# Designing a minibinder for stage V sporulation protein S

The surface this binder covers on stage V sporulation protein S from Deinococcus has two main parts. One is a strand at the start of the chain. The other is a helix face that runs from small alanines and glycines to a leucine, an arginine and a glutamate.

The target: MQLKVASHSAPKALAGAVSGLLRETPQVELQAVGPQAVNQAVKALAIARGYLEGDGIDLIVQPAFAPAQQGGVQMLLLVTAIRRL

The starting binder, 93 residues long: DLGRVPDEDAWVFARAKIDGREVKAAAYVEKGTRIADAAALVRVNGELEAYTLEELARNGLYIRLISPRPSDSPEERARKRARGRRLFREALQ

Predicted structure:
Amino acid sequence: MQLKVASHSAPKALAGAVSGLLRETPQVELQAVGPQAVNQAVKALAIARGYLEGDGIDLIVQPAFAPAQQGGVQMLLLVTAIRRL
Amino acid sequence: DLGRVPDEDAWVFARAKIDGREVKAAAYVEKGTRIADAAALVRVNGELEAYTLEELARNGLYIRLISPRPSDSPEERARKRARGRRLFREALQ
Repeated sequence: MQLKVASHSAPKALAGAVSGLLRETPQVELQAVGPQAVNQAVKALAIARGYLEGDGIDLIVQPAFAPAQQGGVQMLLLVTAIRRL
Repeated sequence: DLGRVPDEDAWVFARAKIDGREVKAAAYVEKGTRIADAAALVRVNGELEAYTLEELARNGLYIRLISPRPSDSPEERARKRARGRRLFREALQ
């Protein structure tokens, strides 16, 4: 499941999207081009941990570089839900 | 009402128009979050993108809200949560 991150995305709103996805799927890949989008994505992930705490879900993030569609490089953040048994 | 802040987590399912095209959107709204500020997931050219419900509302927005109420029995609460989750999963496909 892939989600594009806009540089203007509000971190709290993006956190809601990430949290909603992680409740229904084990992984979400965030696609971020440029430093602002990366910043918003990381902030959103920090907030999402709070949203998911009540569900017994935490997360881990594996960052990677990848080619962007328009050329250049994008950041991929592979987010994996960690569920308590 | 998009200015509302739900007492419980909620699911919002919406139809909106972007550039004359009808789009379907689904949002999970965290308790304590304004519905207008919630991120709605929209599929554009096979990719998921997040828009706020406020952004989608500019050209008319029809929403359906699924959220437990304080007056709901335990059974009604469970049914609403199950329905919200099911519809949200379907919208992601």

All structures and outcomes here are computed predictions, untested by experiment. Each candidate makes substitutions in the current lead, the best binder so far, and is compared with it.

1. Is arginine in place of Glu55 predicted to be beneficial, detrimental or neutral? Neutral. On the binder's first helix, the glutamate only grazes target His8, while arginine hydrogen-bonds to it. That bond may be too peripheral to matter, and the substitution is not kept.

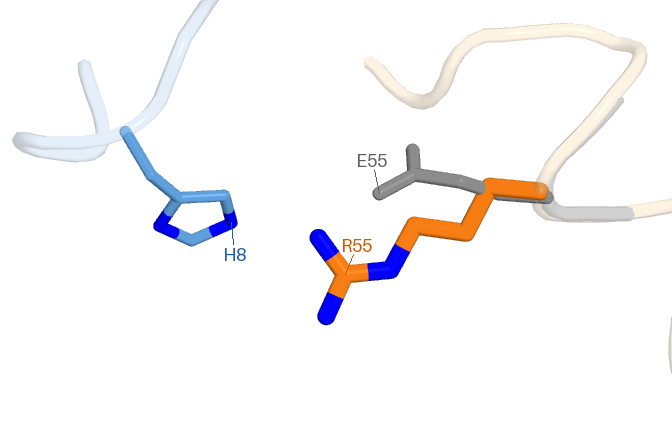
Arginine (orange) in place of Glu55 (gray), with target His8 (blue). Throughout, dashed lines are the polar contacts of just the one model drawn; only those that persist from model to model count as bonds in the text.

2. Briefly, what does aspartate in place of Glu49 do to predicted binding? It impairs it. From the binder's fourth strand, glutamate lies against target Lys4 and forms a salt bridge with it. Aspartate keeps the charge but only brushes target Leu3 and Lys4, suggesting that reach matters.

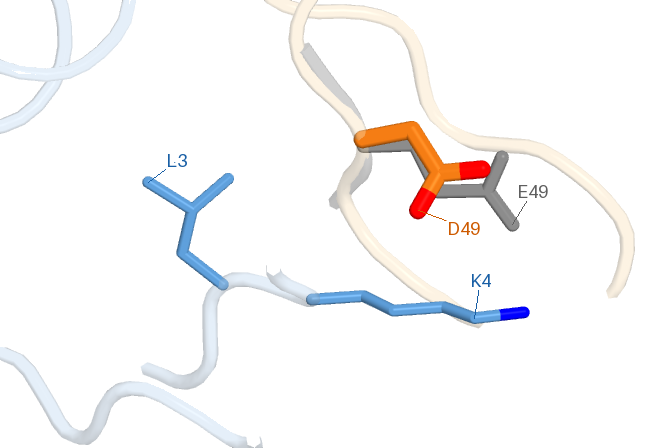
Aspartate in place of Glu49, with target Leu3 and Lys4.

3. Are arginine in place of Tyr28, isoleucine in place of Tyr51 and phenylalanine in place of Tyr62 expected to increase the binder's affinity? Yes, greatly, and this becomes the current lead. On the second strand, arginine rests against target Arg23 as tyrosine did, despite their like charges. The other two positions have no lasting target contact before or after. Binder Leu92 gains contact with target Glu24, while binder Ala39 loses target Ala17. These contacts do not explain the gain, and no single substitution can be credited.

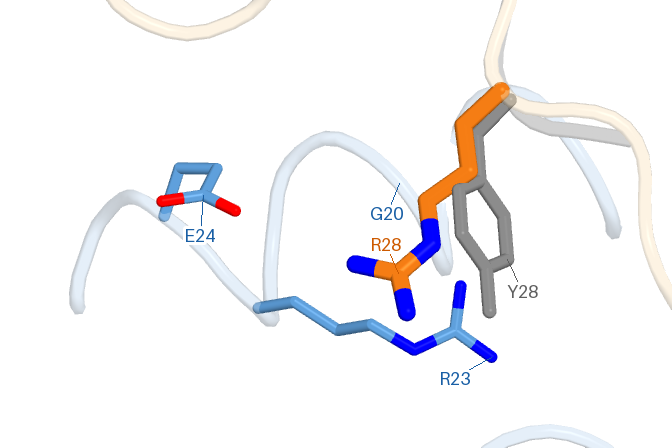
Arginine in place of Tyr28, with target Gly20, Arg23 and Glu24.

4. Are asparagines in place of Glu47 and Arg85, with tyrosine in place of Arg89, beneficial, detrimental or neutral? Strongly detrimental, in the prediction. Glu47 pairs with target Lys4, and both arginines, on the second helix, form salt bridges with target Glu24. The candidate cannot be placed reliably on the target, perhaps because all three charges are gone.

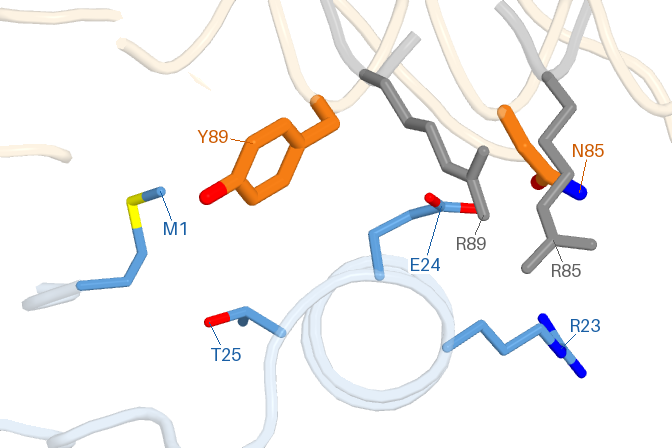
Tyrosine in place of Arg89 and asparagine in place of Arg85, with target Arg23 and Glu24.

5. What does threonine in place of Phe88 do to modelled binding? It impairs it severely. The ring extends from the second helix to cover target Gly20 and Glu24, and with threonine no dependable bound arrangement emerges. Glycine leaves room on a helix surface that a small, polar side chain probably cannot fill.

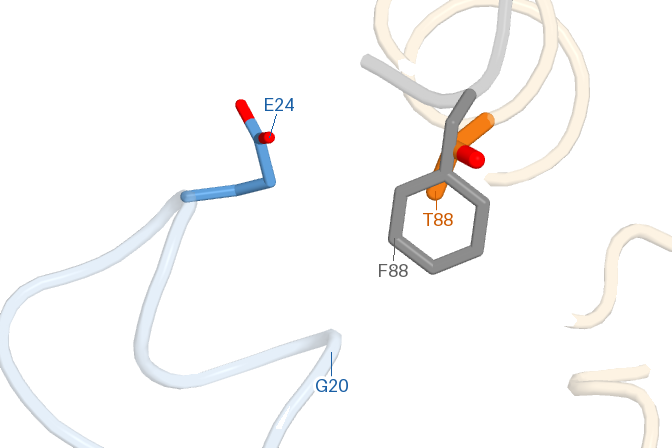
Threonine in place of Phe88, with target Gly20 and Glu24.

6. Are valines in place of Glu47 and Leu92, with alanine in place of Arg58, expected to increase affinity? No, little change is expected, and the current lead stays. Val47 trades polar contacts for packing against target Gln2, and binder Leu48 gains a backbone hydrogen bond to that residue. Val92 keeps target Leu21 but exchanges Glu24 for Met1. Position 58 makes no consistent contact either way.

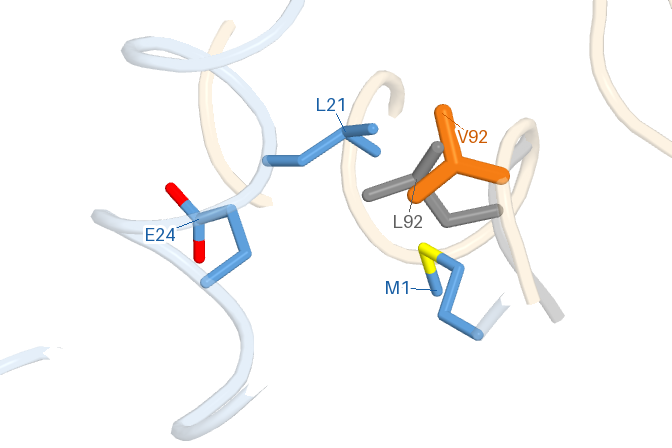
Valine in place of Leu92, with target Met1, Leu21 and Glu24.

7. Is valine in place of Glu47, alone, beneficial, detrimental or neutral? It is predicted to be beneficial, and is carried forward. Glutamate's salt bridge to target Lys4 and hydrogen bond to target Gln69 give way to packing against target Gln2, and binder Leu48 again gains its backbone bond. Valine favors strands, so it may help the fourth strand pair with the target's. The previous candidate's other substitutions apparently offset this benefit.

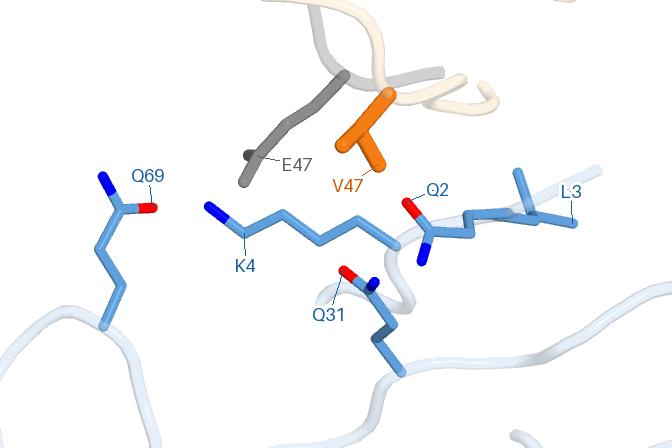
Valine in place of Glu47, with target Gln2, Lys4 and Gln69.

8. How does valine in place of Leu41 affect predicted binding? It weakens it. From the third strand, leucine reaches target Ala17 and Leu21, whereas valine only skims Ala17. Binder Leu92 also loses target Glu24. The shorter side chain likely leaves this hydrophobic patch underfilled.

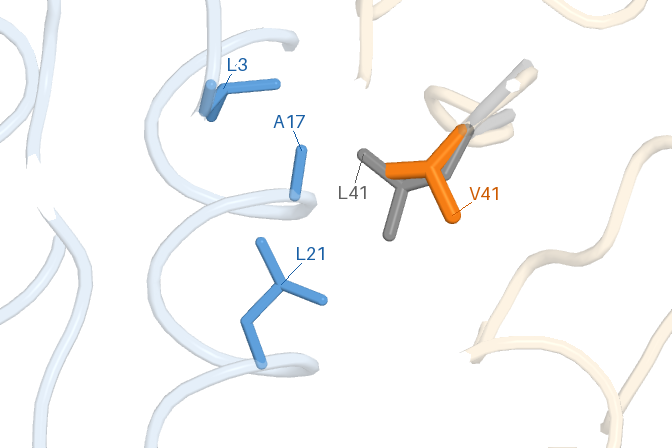
Valine in place of Leu41, with target Leu3, Ala17 and Leu21.

9. Are valines in place of Leu41 and Leu92, with histidine in place of Arg85, expected to raise affinity? No, a large decrease is expected. Position 41 loses target Leu21, position 92 shifts from target Glu24 to Met1, and His85 offers Glu24 a hydrogen bond instead of a salt bridge. The drop exceeds that from Val41 alone, so the losses may accumulate.

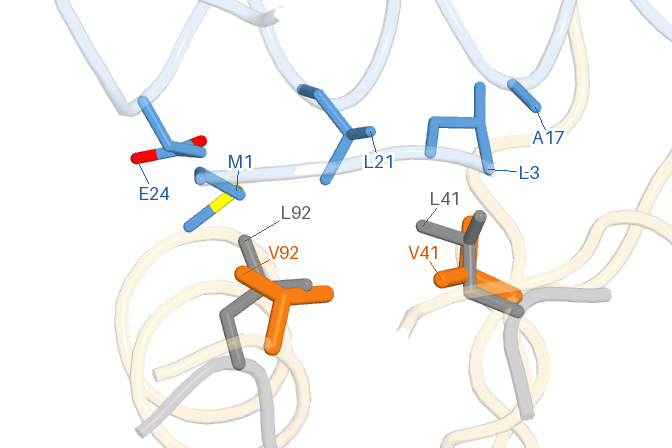
Valines in place of Leu92 and Leu41, with target Met1, Ala17, Leu21 and Glu24.

10. Are phenylalanine in place of Trp11, threonine in place of Lys17 and histidine in place of Arg85 beneficial, detrimental or neutral? Detrimental, as modelled. Positions 11 and 17, on the first strand, have no persistent target contact in either form. Suspicion falls on His85, which keeps only a hydrogen bond to target Glu24, though the others could affect the fold.

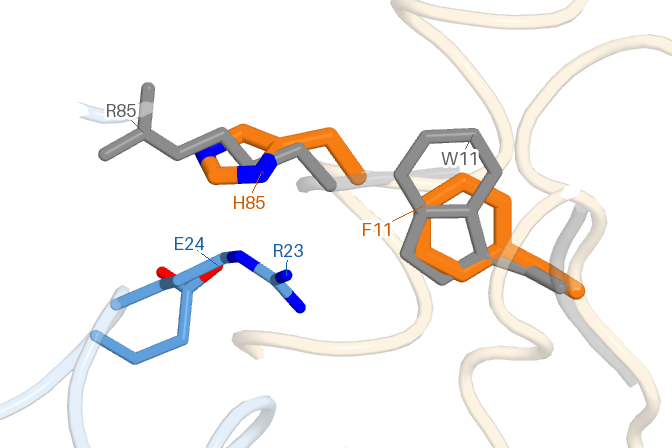
Histidine in place of Arg85 and phenylalanine in place of Trp11, with target Arg23 and Glu24.

11. What does histidine in place of Arg85 do by itself? It impairs predicted binding. Arginine lies along target Glu24, forms a salt bridge with it and hydrogen-bonds to the backbone of target Arg23. Histidine, shorter and mostly uncharged, manages just a hydrogen bond to Glu24. This could account for the previous result.

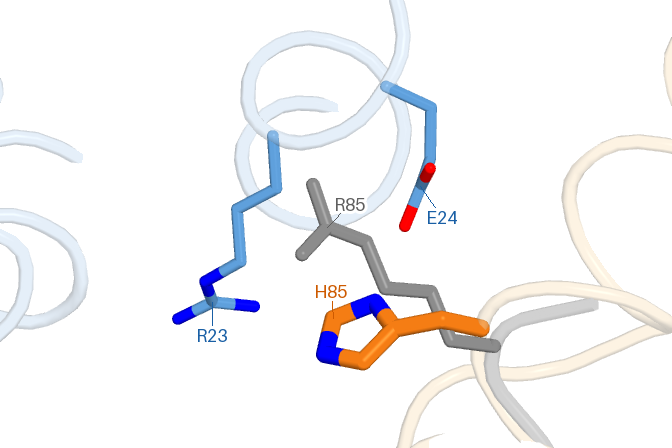
Histidine in place of Arg85, with target Arg23 and Glu24.

12. Is leucine in place of Glu49 expected to increase affinity? No, a steep decrease is expected. In the current lead, glutamate rests against target Lys4, though without its original salt bridge. With leucine, the binder's placement becomes uncertain. A negative charge near that lysine may still matter.

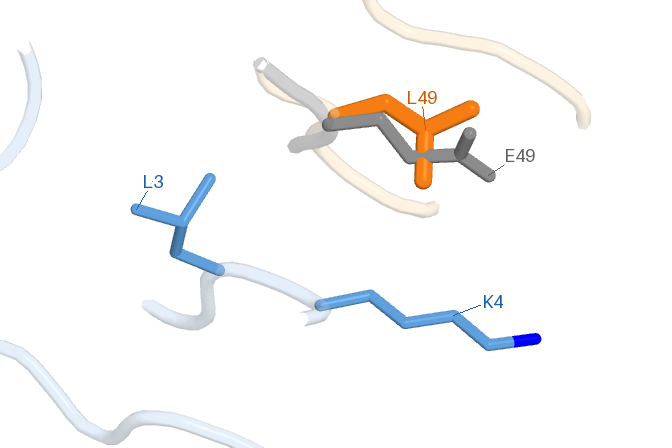
Leucine in place of Glu49, with target Leu3 and Lys4.

13. Are leucines in place of Glu30, Ala39 and Arg85 beneficial, detrimental or neutral? The prediction is strongly detrimental. Loop position 30 loses its salt bridge to target Arg23 while gaining Gly16, and Leu85 scarcely reaches target Glu24. On the third strand, Leu39 touches target Leu14 as well as Ala13. The added packing seems a poor exchange for the charge pairs.

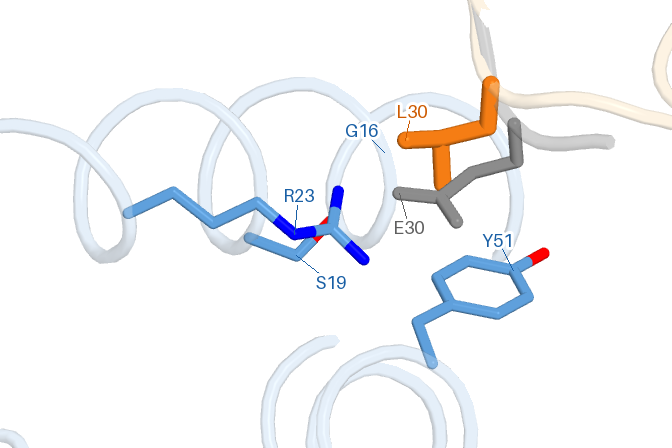
Leucine in place of Glu30, with target Gly16, Arg23 and Tyr51.

14. Briefly, how does tyrosine in place of Glu49 affect computed binding? It impairs it greatly. Tyrosine still lies against target Lys4, but binder Val47 loses target Gln2, and binder Arg85 loses its bond to the target's backbone. The bulky, uncharged ring may shift how the binder sits.

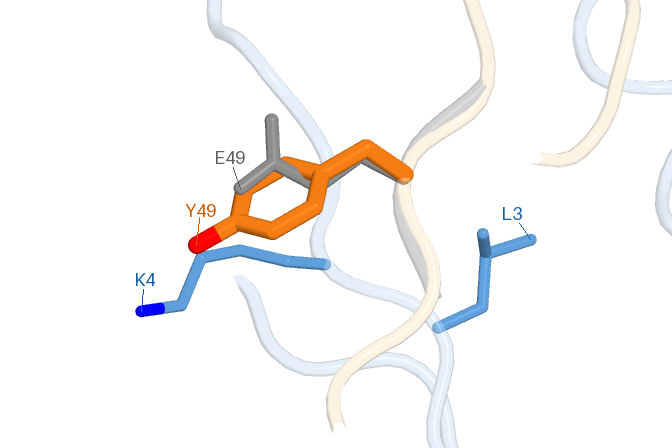
Tyrosine in place of Glu49, with target Leu3 and Lys4.

15. Are serine in place of Glu30, tyrosine in place of Thr33 and leucine in place of Val47 expected to increase affinity? No, a large fall is expected. Tyr33, in a loop, settles against target Lys12 and Tyr51, and Leu47 adds target Gln31. But serine gives up the salt bridge to target Arg23, and binder Arg85 and Leu92 lose their packing against target Glu24. Those losses plausibly outweigh the additions.

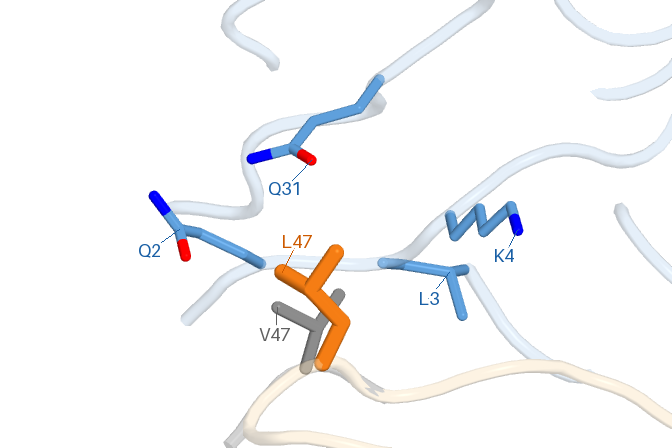
Leucine in place of Val47, with target Gln2, Lys4 and Gln31.

16. Is aspartate in place of Arg28 beneficial, detrimental or neutral? Strongly detrimental, according to the prediction. Aspartate replaces a like-charge contact with a salt bridge to target Arg23 and also touches target Gly20. That looks favorable, so the contacts do not explain the result.

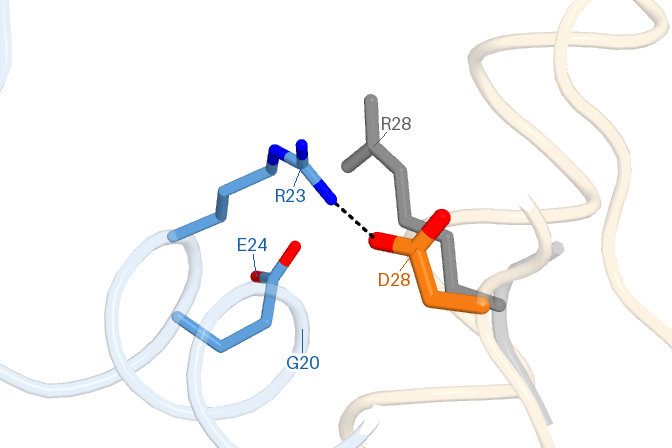
Aspartate in place of Arg28, with target Gly20, Arg23 and Glu24.

17. What does leucine in place of Glu30 do on its own? It weakens predicted binding. Contact with target Tyr51 survives, but the salt bridge to target Arg23 is lost, which is the likely cause. The triple-leucine candidate fares worse, suggesting additional harm from its other substitutions.

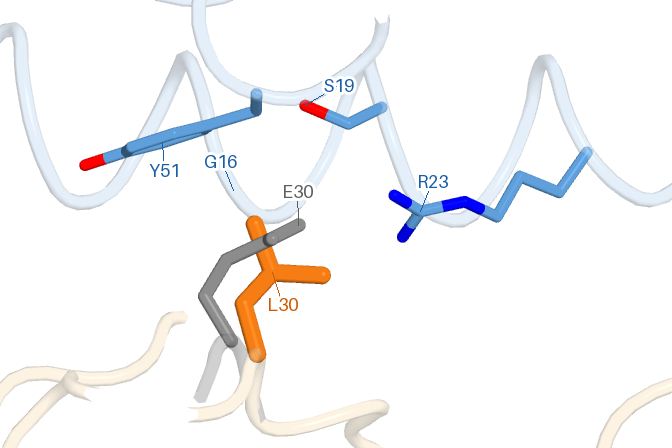
Leucine in place of Glu30, with target Arg23 and Tyr51.

18. Are valines in place of Leu48 and Leu92, with glutamate in place of Arg89, expected to increase affinity? No, a sharp decrease is expected, and no reliable complex emerges. Leu48 normally nestles against target Met1, Leu3 and Leu21 while its backbone pairs with the target's strand. Shortening it could loosen that fit, and Glu89 could repel target Glu24, but neither effect is isolated.

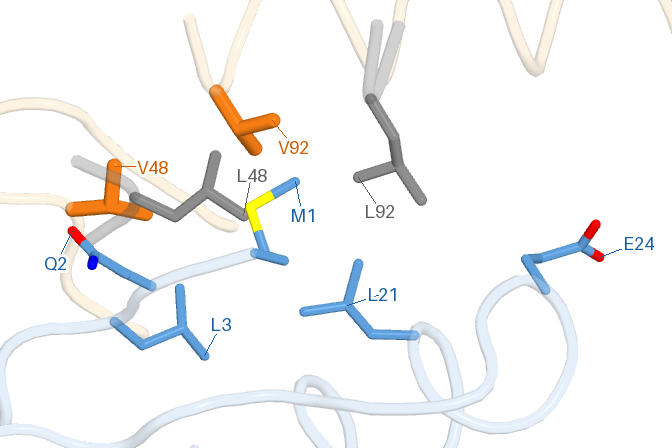
Valines in place of Leu48 and Leu92, with target Met1, Leu3, Leu21 and Glu24.

19. Is aspartate in place of Glu30 predicted to be beneficial, detrimental or neutral? Detrimental. The salt bridge to target Arg23 remains, but contact with target Tyr51 goes. Binder Arg85 also loses its bond to the target's backbone, and binder Leu92 loses target Glu24. Length seems to matter here alongside charge.

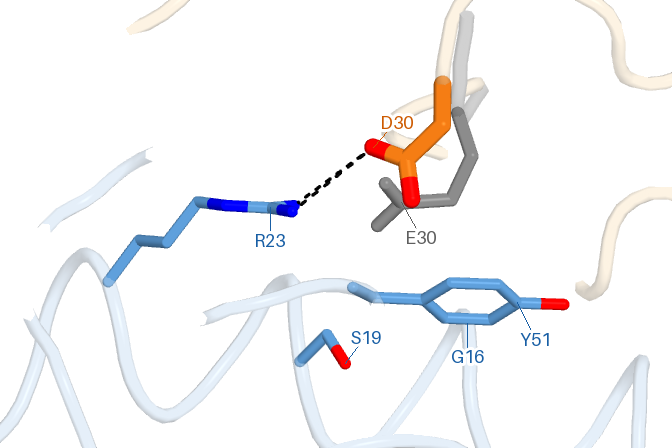
Aspartate in place of Glu30, with target Arg23 and Tyr51.

The best design overall is candidate 7, predicted to be far better than the start. It carries arginine in place of Tyr28, valine in place of Glu47, isoleucine in place of Tyr51 and phenylalanine in place of Tyr62.

Its sequence: DLGRVPDEDAWVFARAKIDGREVKAAARVEKGTRIADAAALVRVNGVLEAITLEELARNGLFIRLISPRPSDSPEERARKRARGRRLFREALQ

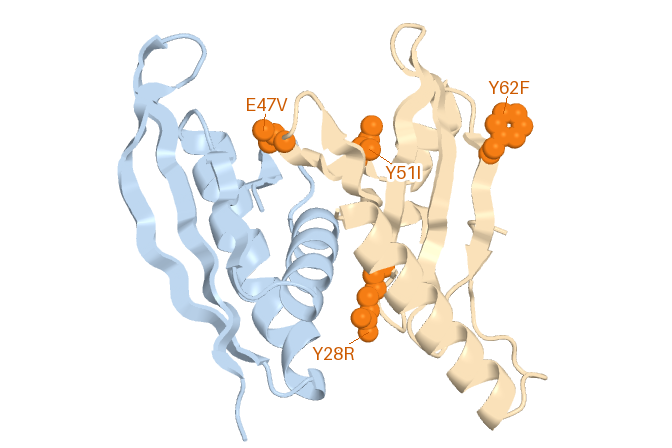
The final complex, with the target pale blue, the binder pale orange and side chains that differ from the start as orange spheres.

Along the target's strand, the predictions favor a binder strand with valine at 47 and a full-length glutamate at 49, beside target Lys4. Between them, Leu48 supplies hydrophobic packing and backbone bonds to target Gln2 and Lys4, though it is never varied alone.

Over the target's helix, they favor large hydrophobic side chains: binder Leu41 on Ala17 and Leu21, and binder Phe88 over Gly20, with binder Leu92 alongside on less direct evidence. The target's charges appear to want long partners, with binder Glu30 at Arg23 and binder Arg85, probably joined by Arg89, at Glu24. Binder position 28 is the exception, where arginine fares far better than aspartate despite the nearby target Arg23.

The predictions argue against shortening the side chains at binder positions 30, 41, 49, 85 and 88, and against trading the charges at 30, 49 and 85 for hydrophobic bulk.